The starting design was an antibody Fv set against a VOC family protein from Micrococcaceae, possibly a single domain of that protein. All the structures and binding effects described here were computed, and none was measured in the lab.

Target sequence: MGQVSIRYIVNDVDAAIGFYVGLLGFAEVMHPAPGFAMLSRGPLRLLLSAPGATDASGAPGGGGHALADGTLPTPGGWNRFSLQVEDVAAQAARLAAAGVVLRTGVINGVGGRQVLVEDPSGNLVELFEPALPEAAE

Starting design: VH: QVQLQQSGAELMKPGASVKISCKSTGYDFTDLVMEWIKQRPGHGLEWIGEIFPGFGMTNYNEKFKGKATFTADTSSNTAYMQLSSLTFEDSAVYYCARHSVEGGIRAMAYWGQGTSVTVSS VL: DIVMTQSPSSLSASLGGRVTITCKASQDIYMRLGWYQHRPGKGPRLLIHYGKELQPGIPSRFSGGGSGRDYSFNISNLEPEDIATYYCLQFYYSSTFGGGTKLEIK

Residues are numbered sequentially along each chain, without an antibody numbering scheme. Heavy-chain V33 and the CDR-H2 residues E50, F52, F55 and M57 covered a mostly hydrophobic patch on the target's strands, made of V29, M30, F36 and M38, with R45 alongside. From CDR-H3, heavy-chain R106 hydrogen-bonded to the backbone of target V29. Light-chain Y92, Y93 and S94, in CDR-L3, followed the target loop from H31 to P34, and Y92 also reached D14 on a target helix.

## Variant 1: heavy-chain 51 and 104

The first variant changed I to L at heavy-chain position 51 and G to S at heavy-chain position 104. I51 had only grazed target M30, and G104 had brushed target A27 and E28.

The predicted grip on the target neither tightened nor loosened appreciably, so the starting design stayed. L51 still grazed M30, S104 made no lasting contact, and neighboring heavy-chain I105 came to rest against E28. Both mutations were modest and peripheral, which probably explains the tolerance.

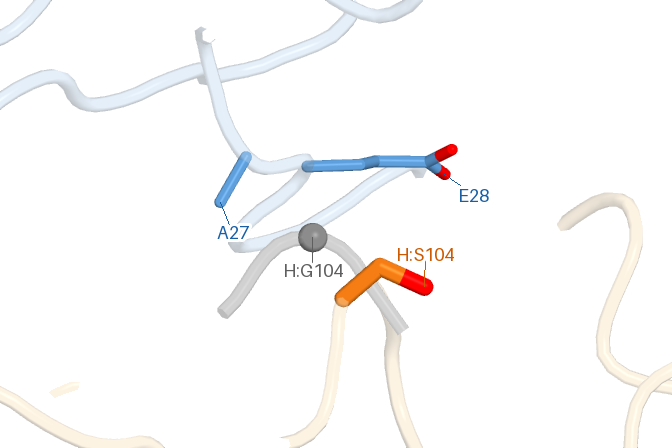
G to S at heavy-chain position 104 near target A27 and E28, with the old residue in gray, the new one in orange and the target's residues in blue. Throughout, dashed lines are the polar contacts of just the one model drawn; the discussion ignores those that don't recur across predictions.

## Variant 2: heavy-chain 59 and light-chain 32

Next came N to L at heavy-chain position 59 and R to L at light-chain position 32. N59 had leaned on target P32, while R32 had just reached target I17.

This pair was predicted to underperform the starting design. The complex could not be modelled reliably, leaving no new contacts to read. Replacing polar side chains with leucine may have suited the rim of the site poorly, but either mutation could have been responsible.

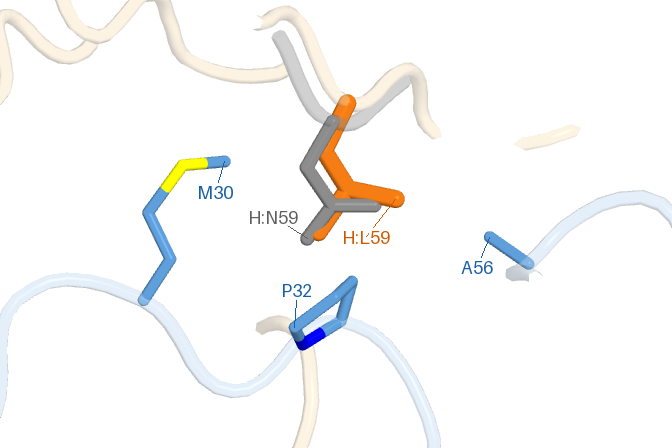
N to L at heavy-chain position 59, with target M30, P32 and A56.

## Variant 3: heavy-chain 51 and 103

Here the mutations were I to V at heavy-chain position 51 and G to S at heavy-chain position 103. The old residues had made glancing contact with target M30 and A27, respectively.

They left the modelled hold on the target about as it was, and neither was kept. V51 and S103 had no consistent contact with the target, which suggests that those light touches had contributed little.

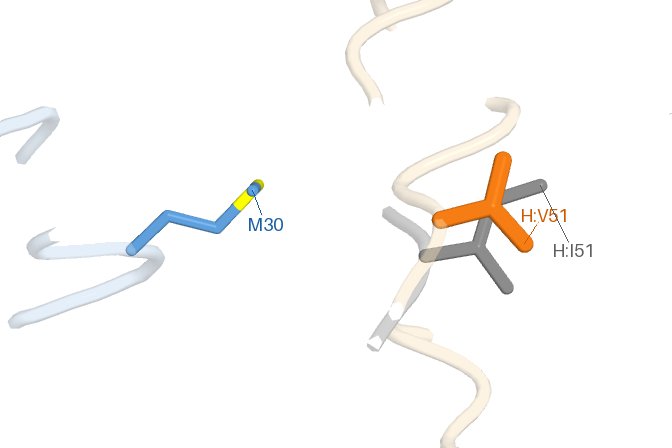
I to V at heavy-chain position 51, beside target M30.

## Variant 4: heavy-chain 51 and 58, light-chain 32

This variant combined I to P at heavy-chain position 51, T to S at heavy-chain position 58 and R to K at light-chain position 32. I51 and T58 had skimmed target M30, and R32 had skimmed target I17.

The computed verdict was a badly impaired binder, with no dependable placement on the target. Proline is a plausible culprit. Leucine and valine had been tolerated at position 51, but proline lacks a backbone NH and could have distorted the strand leading into CDR-H2. The other mutations may have contributed too.

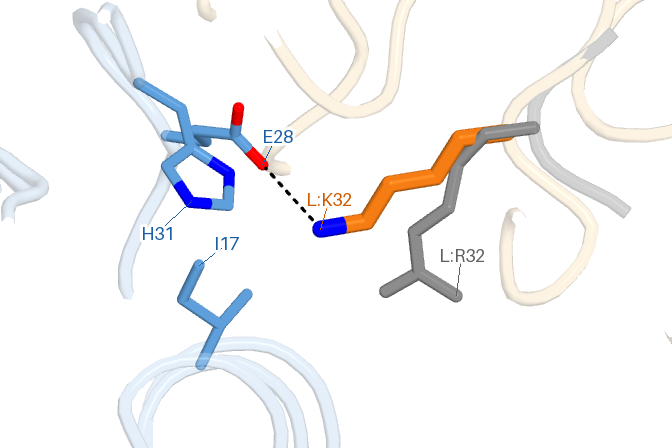
R to K at light-chain position 32, with target I17, E28 and H31.

## Variant 5: heavy-chain 58 and 106, light-chain 93

T to S at heavy-chain position 58 was now joined by R to W at heavy-chain position 106 and Y to R at light-chain position 93. T58 had grazed target M30. R106 had lain against target E28 and bonded to the V29 backbone, and Y93 had covered target H31, A33 and P34.

Compared with the starting design, this binder showed a large loss of predicted affinity, and its position was uncertain. Tryptophan would struggle to copy arginine's flexible reach to the backbone, and arginine is a poor substitute for a ring lying over alanine and proline. Either could explain the loss.

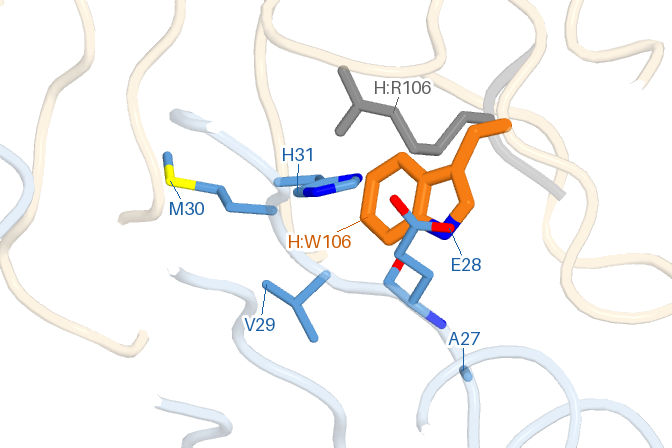
R to W at heavy-chain position 106, laid onto the earlier design's pose, with target A27, E28, V29, M30 and H31.

## Variant 6: heavy-chain 58 and light-chain 92

The same T to S at heavy-chain position 58, at the fringe of target M30, was paired with Y to A at light-chain position 92. Y92 had nestled against target D14 and H31, hydrogen-bonding to D14 and, through its backbone, to H31.

The predicted grip loosened sharply, and no trustworthy complex emerged. Alanine cannot supply a side-chain bond to D14, which is the obvious explanation. However, every variant with S58 had fared badly, so the serine could not be cleared.

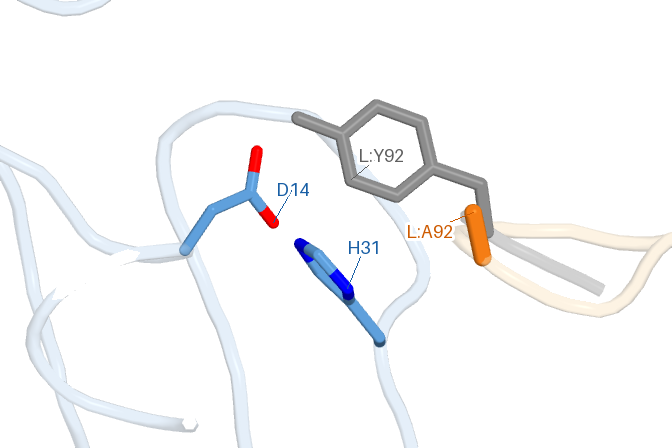
Y to A at light-chain position 92, with target D14 and H31.

## Variant 7: heavy-chain 57 and 58

These adjacent heavy-chain mutations were M to Y at position 57 and T to V at position 58. M57 had fitted among target M30, F36 and M38, with T58 at the edge of M30.

In the predictions, the variant fell short of the starting design. Y57 touched M30 and P32 but no longer F36 or M38, and V58 had no regular contact. Heavy-chain E50 and N59 lost their contacts with M30 and P32. Heavy-chain F52 gained M30, and heavy-chain R106 and light-chain R32 formed salt bridges with target E28, but this did not compensate. A rigid ring probably fitted the hydrophobic patch less well than flexible methionine.

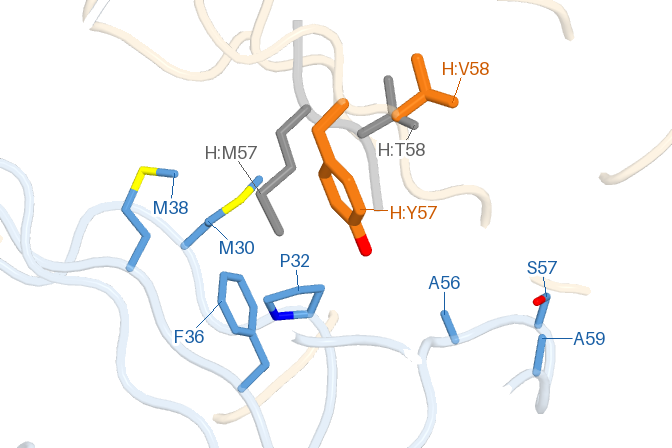
M to Y at heavy-chain position 57 and T to V at position 58, with target residues including M30, P32, F36 and M38.

## Variant 8: heavy-chain 57 and light-chain 94

M to Y at heavy-chain position 57 was tried with S to H at light-chain position 94. M57 had contacted target M30, F36 and M38, while S94 had paired backbone to backbone with target H31 and bonded to the backbone of P32.

The modelled hold became much looser, and the binder had no convincing placement. Tyrosine may again have fitted poorly, and a bulky histidine could have crowded the spot where the backbones met.

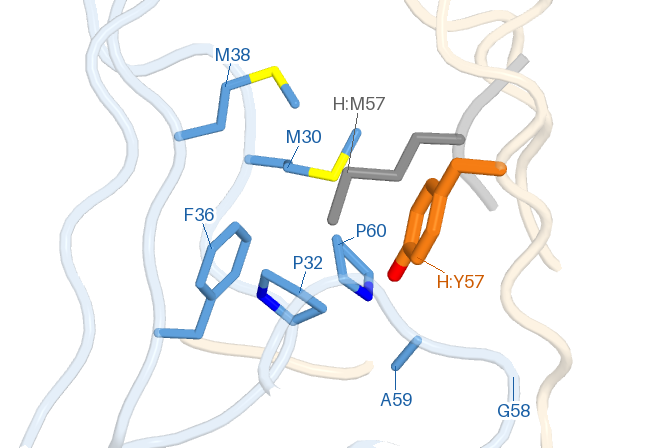
M to Y at heavy-chain position 57, with target residues including M30, P32, F36 and M38.

## Variant 9: heavy-chain 52 and 55

This variant changed F to L at heavy-chain position 52 and F to M at heavy-chain position 55. Both rings had pressed against target M38 and R45, and F52 had also touched target V29.

The computed verdict was an improved binder, and it became the best design so far. L52 kept V29 and M38, M55 kept M38, and neither retained R45. Slimmer, more flexible side chains may have settled onto the strands more comfortably, though the mutations' separate effects were unknown. Contact with R45 appeared dispensable.

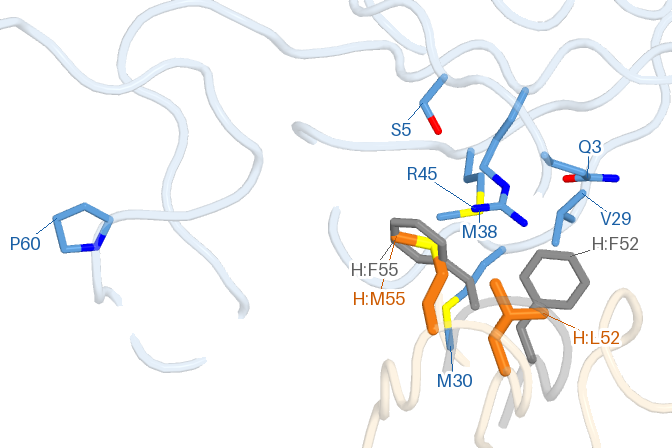
F to L at heavy-chain position 52 and F to M at position 55, with target residues including V29, M30, M38 and R45.

## Variant 10: heavy-chain 52 and 106, light-chain 32

On that new base came L to A at heavy-chain position 52, R to G at heavy-chain position 106 and R to K at light-chain position 32. L52 had rested on target V29 and M38, and R106 on target E28. R32 had brushed target I17 and E28.

Predicted affinity fell relative to the best design so far. The binder shifted, with A52 only skimming V29 and M30, G106 out of regular contact and K32 grazing E28. Heavy-chain V33 lost M30, heavy-chain G104 lost a backbone bond to E28, and light-chain Y92 no longer lay against target H31. In exchange, heavy-chain G54 bonded to target Q3 and heavy-chain I105 met E28. Removing so much side-chain volume probably left the interface underfilled.

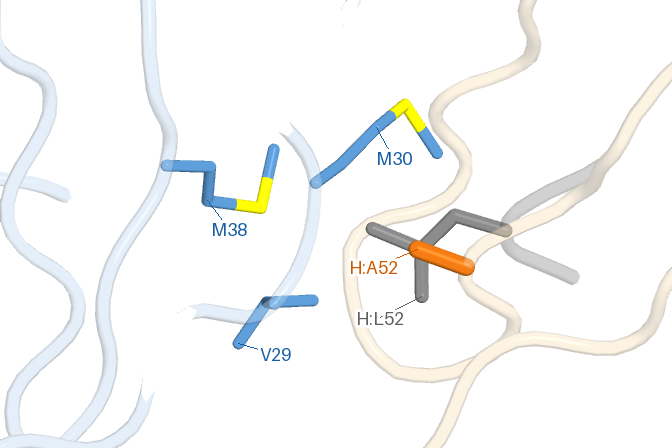
L to A at heavy-chain position 52, with target V29, M30 and M38.

## Variant 11: heavy-chain 99 and light-chain 92

The mutations here were H to A at heavy-chain position 99 and Y to H at light-chain position 92. H99 had made no consistent contact, whereas Y92 had lain against and hydrogen-bonded to target D14 and H31.

The predicted grip was essentially unchanged, and the variant was not adopted. A99 stayed clear of the target. H92 preserved the hydrogen bonds and still leaned on D14, though no longer on H31. Unlike alanine, histidine can donate a side-chain hydrogen bond to aspartate, which may be why it could stand in for tyrosine.

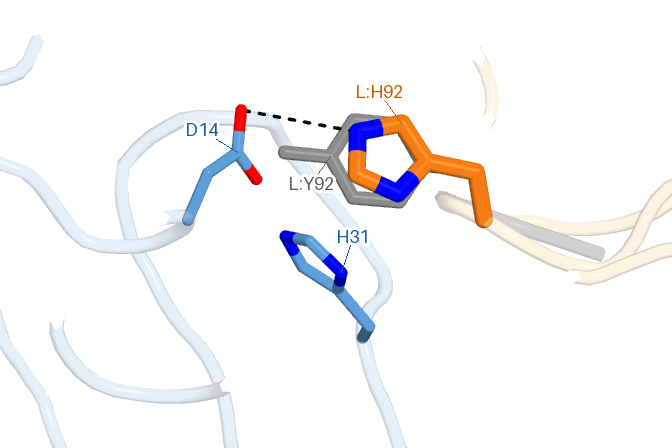
Y to H at light-chain position 92, with target D14 and H31.

## Variant 12: heavy-chain 33, light-chain 53 and 92

Y to H at light-chain position 92 was next combined with V to L at heavy-chain position 33 and E to R at light-chain position 53. Y92 had engaged target D14 and H31, V33 had sat against target V29 and M30, and E53 had been out of regular contact.

This set was predicted to outperform the best design so far, and all three mutations were carried forward. H92 kept the hydrogen bonds to D14 and H31, L33 touched only M30, and R53 had no lasting contact. The contacts did not explain the gain. Since H92 had appeared in a neutral variant, L33 or R53 may have mattered more, the latter perhaps through long-range attraction to the acidic target.

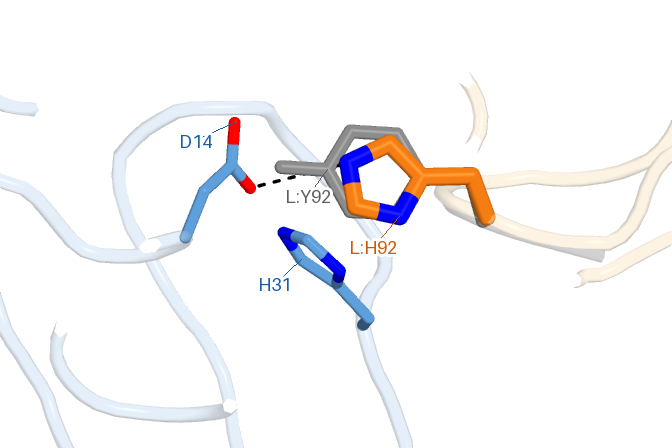
Y to H at light-chain position 92 in this variant, with target D14 and H31.

## Variant 13: heavy-chain 52 and 104, light-chain 93

This variant changed L to I at heavy-chain position 52, G to A at heavy-chain position 104 and Y to K at light-chain position 93. L52 had contacted target V29 and M38, G104 had paired with the backbone of target E28, and Y93 had covered target H31, A33 and P34.

The modelled hold was far looser, with no reliable arrangement of the complex. Lysine, like arginine earlier, removed the ring from the target loop, which is one likely cause. Isoleucine's branching could also have interfered. Alanine seemed less suspect, since serine had been tolerated at position 104, although in the starting design.

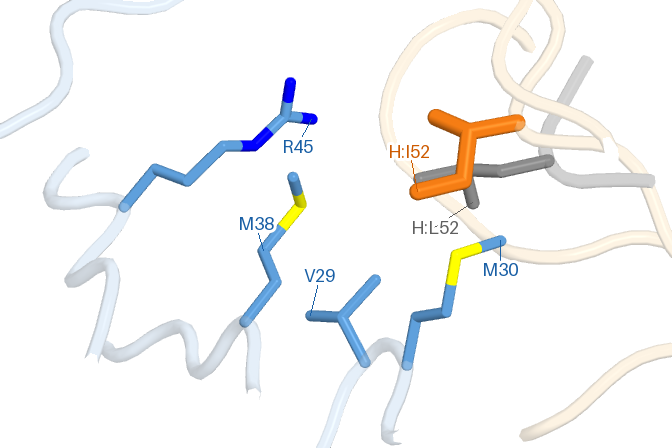
L to I at heavy-chain position 52, with target V29, M30, M38 and R45.

## Variant 14: light-chain 92 and 93

Both mutations lay in the light chain: H to S at position 92 and Y to Q at position 93. H92 had hydrogen-bonded to target D14 and H31, and Y93 had lain over target H31, A33 and P34.

The computed verdict was a severely impaired binder that could not be placed with confidence. Serine was probably too short to reach D14, and glutamine offered no ring. With the heavy chain untouched, this result pointed to CDR-L3, though not to either position alone.

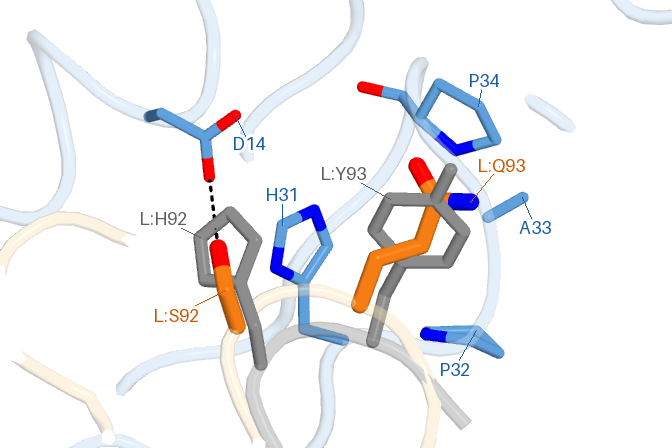
Y to Q at light-chain position 93 and H to S at position 92, with target D14, H31, P32, A33 and P34.

## Variant 15: heavy-chain 52 and 105, light-chain 30

L to I at heavy-chain position 52 came with I to D at heavy-chain position 105 and Y to F at light-chain position 30. L52 had rested on target V29 and M38, I105 had grazed target V21 and E28, and Y30 had leaned on target D14.

Against the best design so far, predicted affinity dropped steeply. I52 traded V29 for M30, and heavy-chain L33 lost M30. D105 made no lasting contact, and F30 only brushed D14. A new salt bridge between heavy-chain D31 and target R45 did not make up for this. Aspartate may have been repelled by E28, and phenylalanine lacked a hydroxyl to suit D14. Isoleucine at position 52 was also suspect, having appeared in two poor variants.

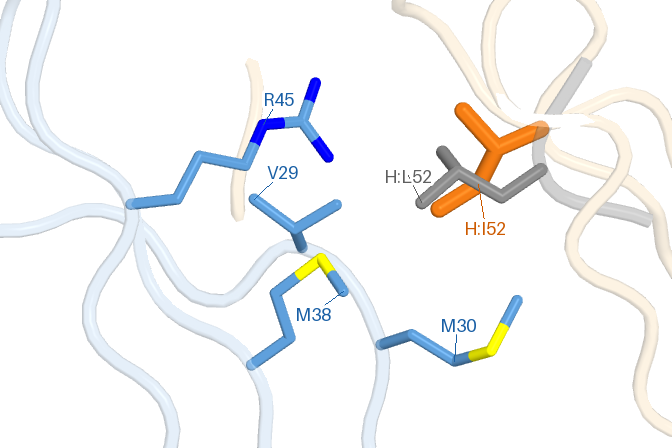
L to I at heavy-chain position 52 in this variant, with target V29, M30, M38 and R45.

## Variant 16: heavy-chain 33 and 107

These heavy-chain mutations were L to P at position 33 and A to V at position 107. L33 had touched target M30, while A107 had made no regular contact.

The predicted grip tightened, and both mutations were kept. P33 lay against V29 as well as M30, and V107 stayed off the target. Heavy-chain R106 gave up a salt bridge with target E28 and regained its hydrogen bond to the V29 backbone. Proline's compact ring may have fitted the patch better, or valine may have helped shape CDR-H3.

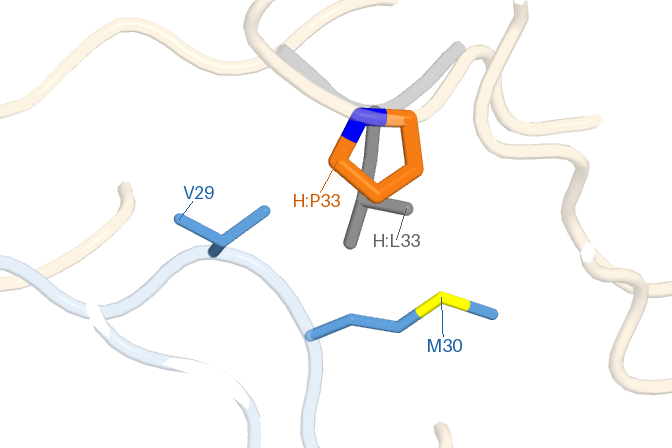
L to P at heavy-chain position 33, with target V29 and M30.

## The final design

Variant 16 was the best overall, with a confidently modelled interface and far better predicted binding than the start. It carried heavy-chain P33, L52, M55 and V107, and light-chain R53 and H92.

Final design: VH: QVQLQQSGAELMKPGASVKISCKSTGYDFTDLPMEWIKQRPGHGLEWIGEILPGMGMTNYNEKFKGKATFTADTSSNTAYMQLSSLTFEDSAVYYCARHSVEGGIRVMAYWGQGTSVTVSS VL: DIVMTQSPSSLSASLGGRVTITCKASQDIYMRLGWYQHRPGKGPRLLIHYGKRLQPGIPSRFSGGGSGRDYSFNISNLEPEDIATYYCLQFHYSSTFGGGTKLEIK

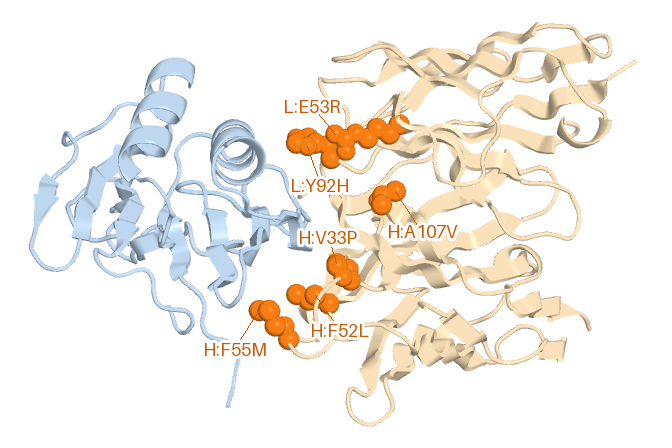
The whole final complex, with the target in pale blue, the binder in pale orange and the side chains that differ from the start as orange spheres.

## What this target wants

Mutations always came in groups, so the preferences at single positions are inferences. Over target V29, M30, F36 and M38, the predictions favored nonaromatic hydrophobic side chains on the heavy chain: proline at 33, leucine at 52, and methionine at 55 and 57. Variants with alanine or isoleucine at 52, or tyrosine at 57, did worse.

Along target D14 and the H31 to P34 loop, they favored a light chain with a hydrogen-bonding ring at 92, either histidine or tyrosine, followed by tyrosine at 93 and serine at 94. Light-chain Y30 added support at D14. Around target E28, they favored keeping heavy-chain R106, which bonded to the V29 backbone, and light-chain R32, which formed a salt bridge with E28 in the final design. Heavy-chain G104 paired with the E28 backbone.

The predictions argued against shrinking light-chain 92, removing the ring at light-chain 93, placing an acid near target E28, or putting proline at heavy-chain 51 or serine at heavy-chain 58. Extra salt bridges did not rescue the variants that disturbed the hydrophobic patch.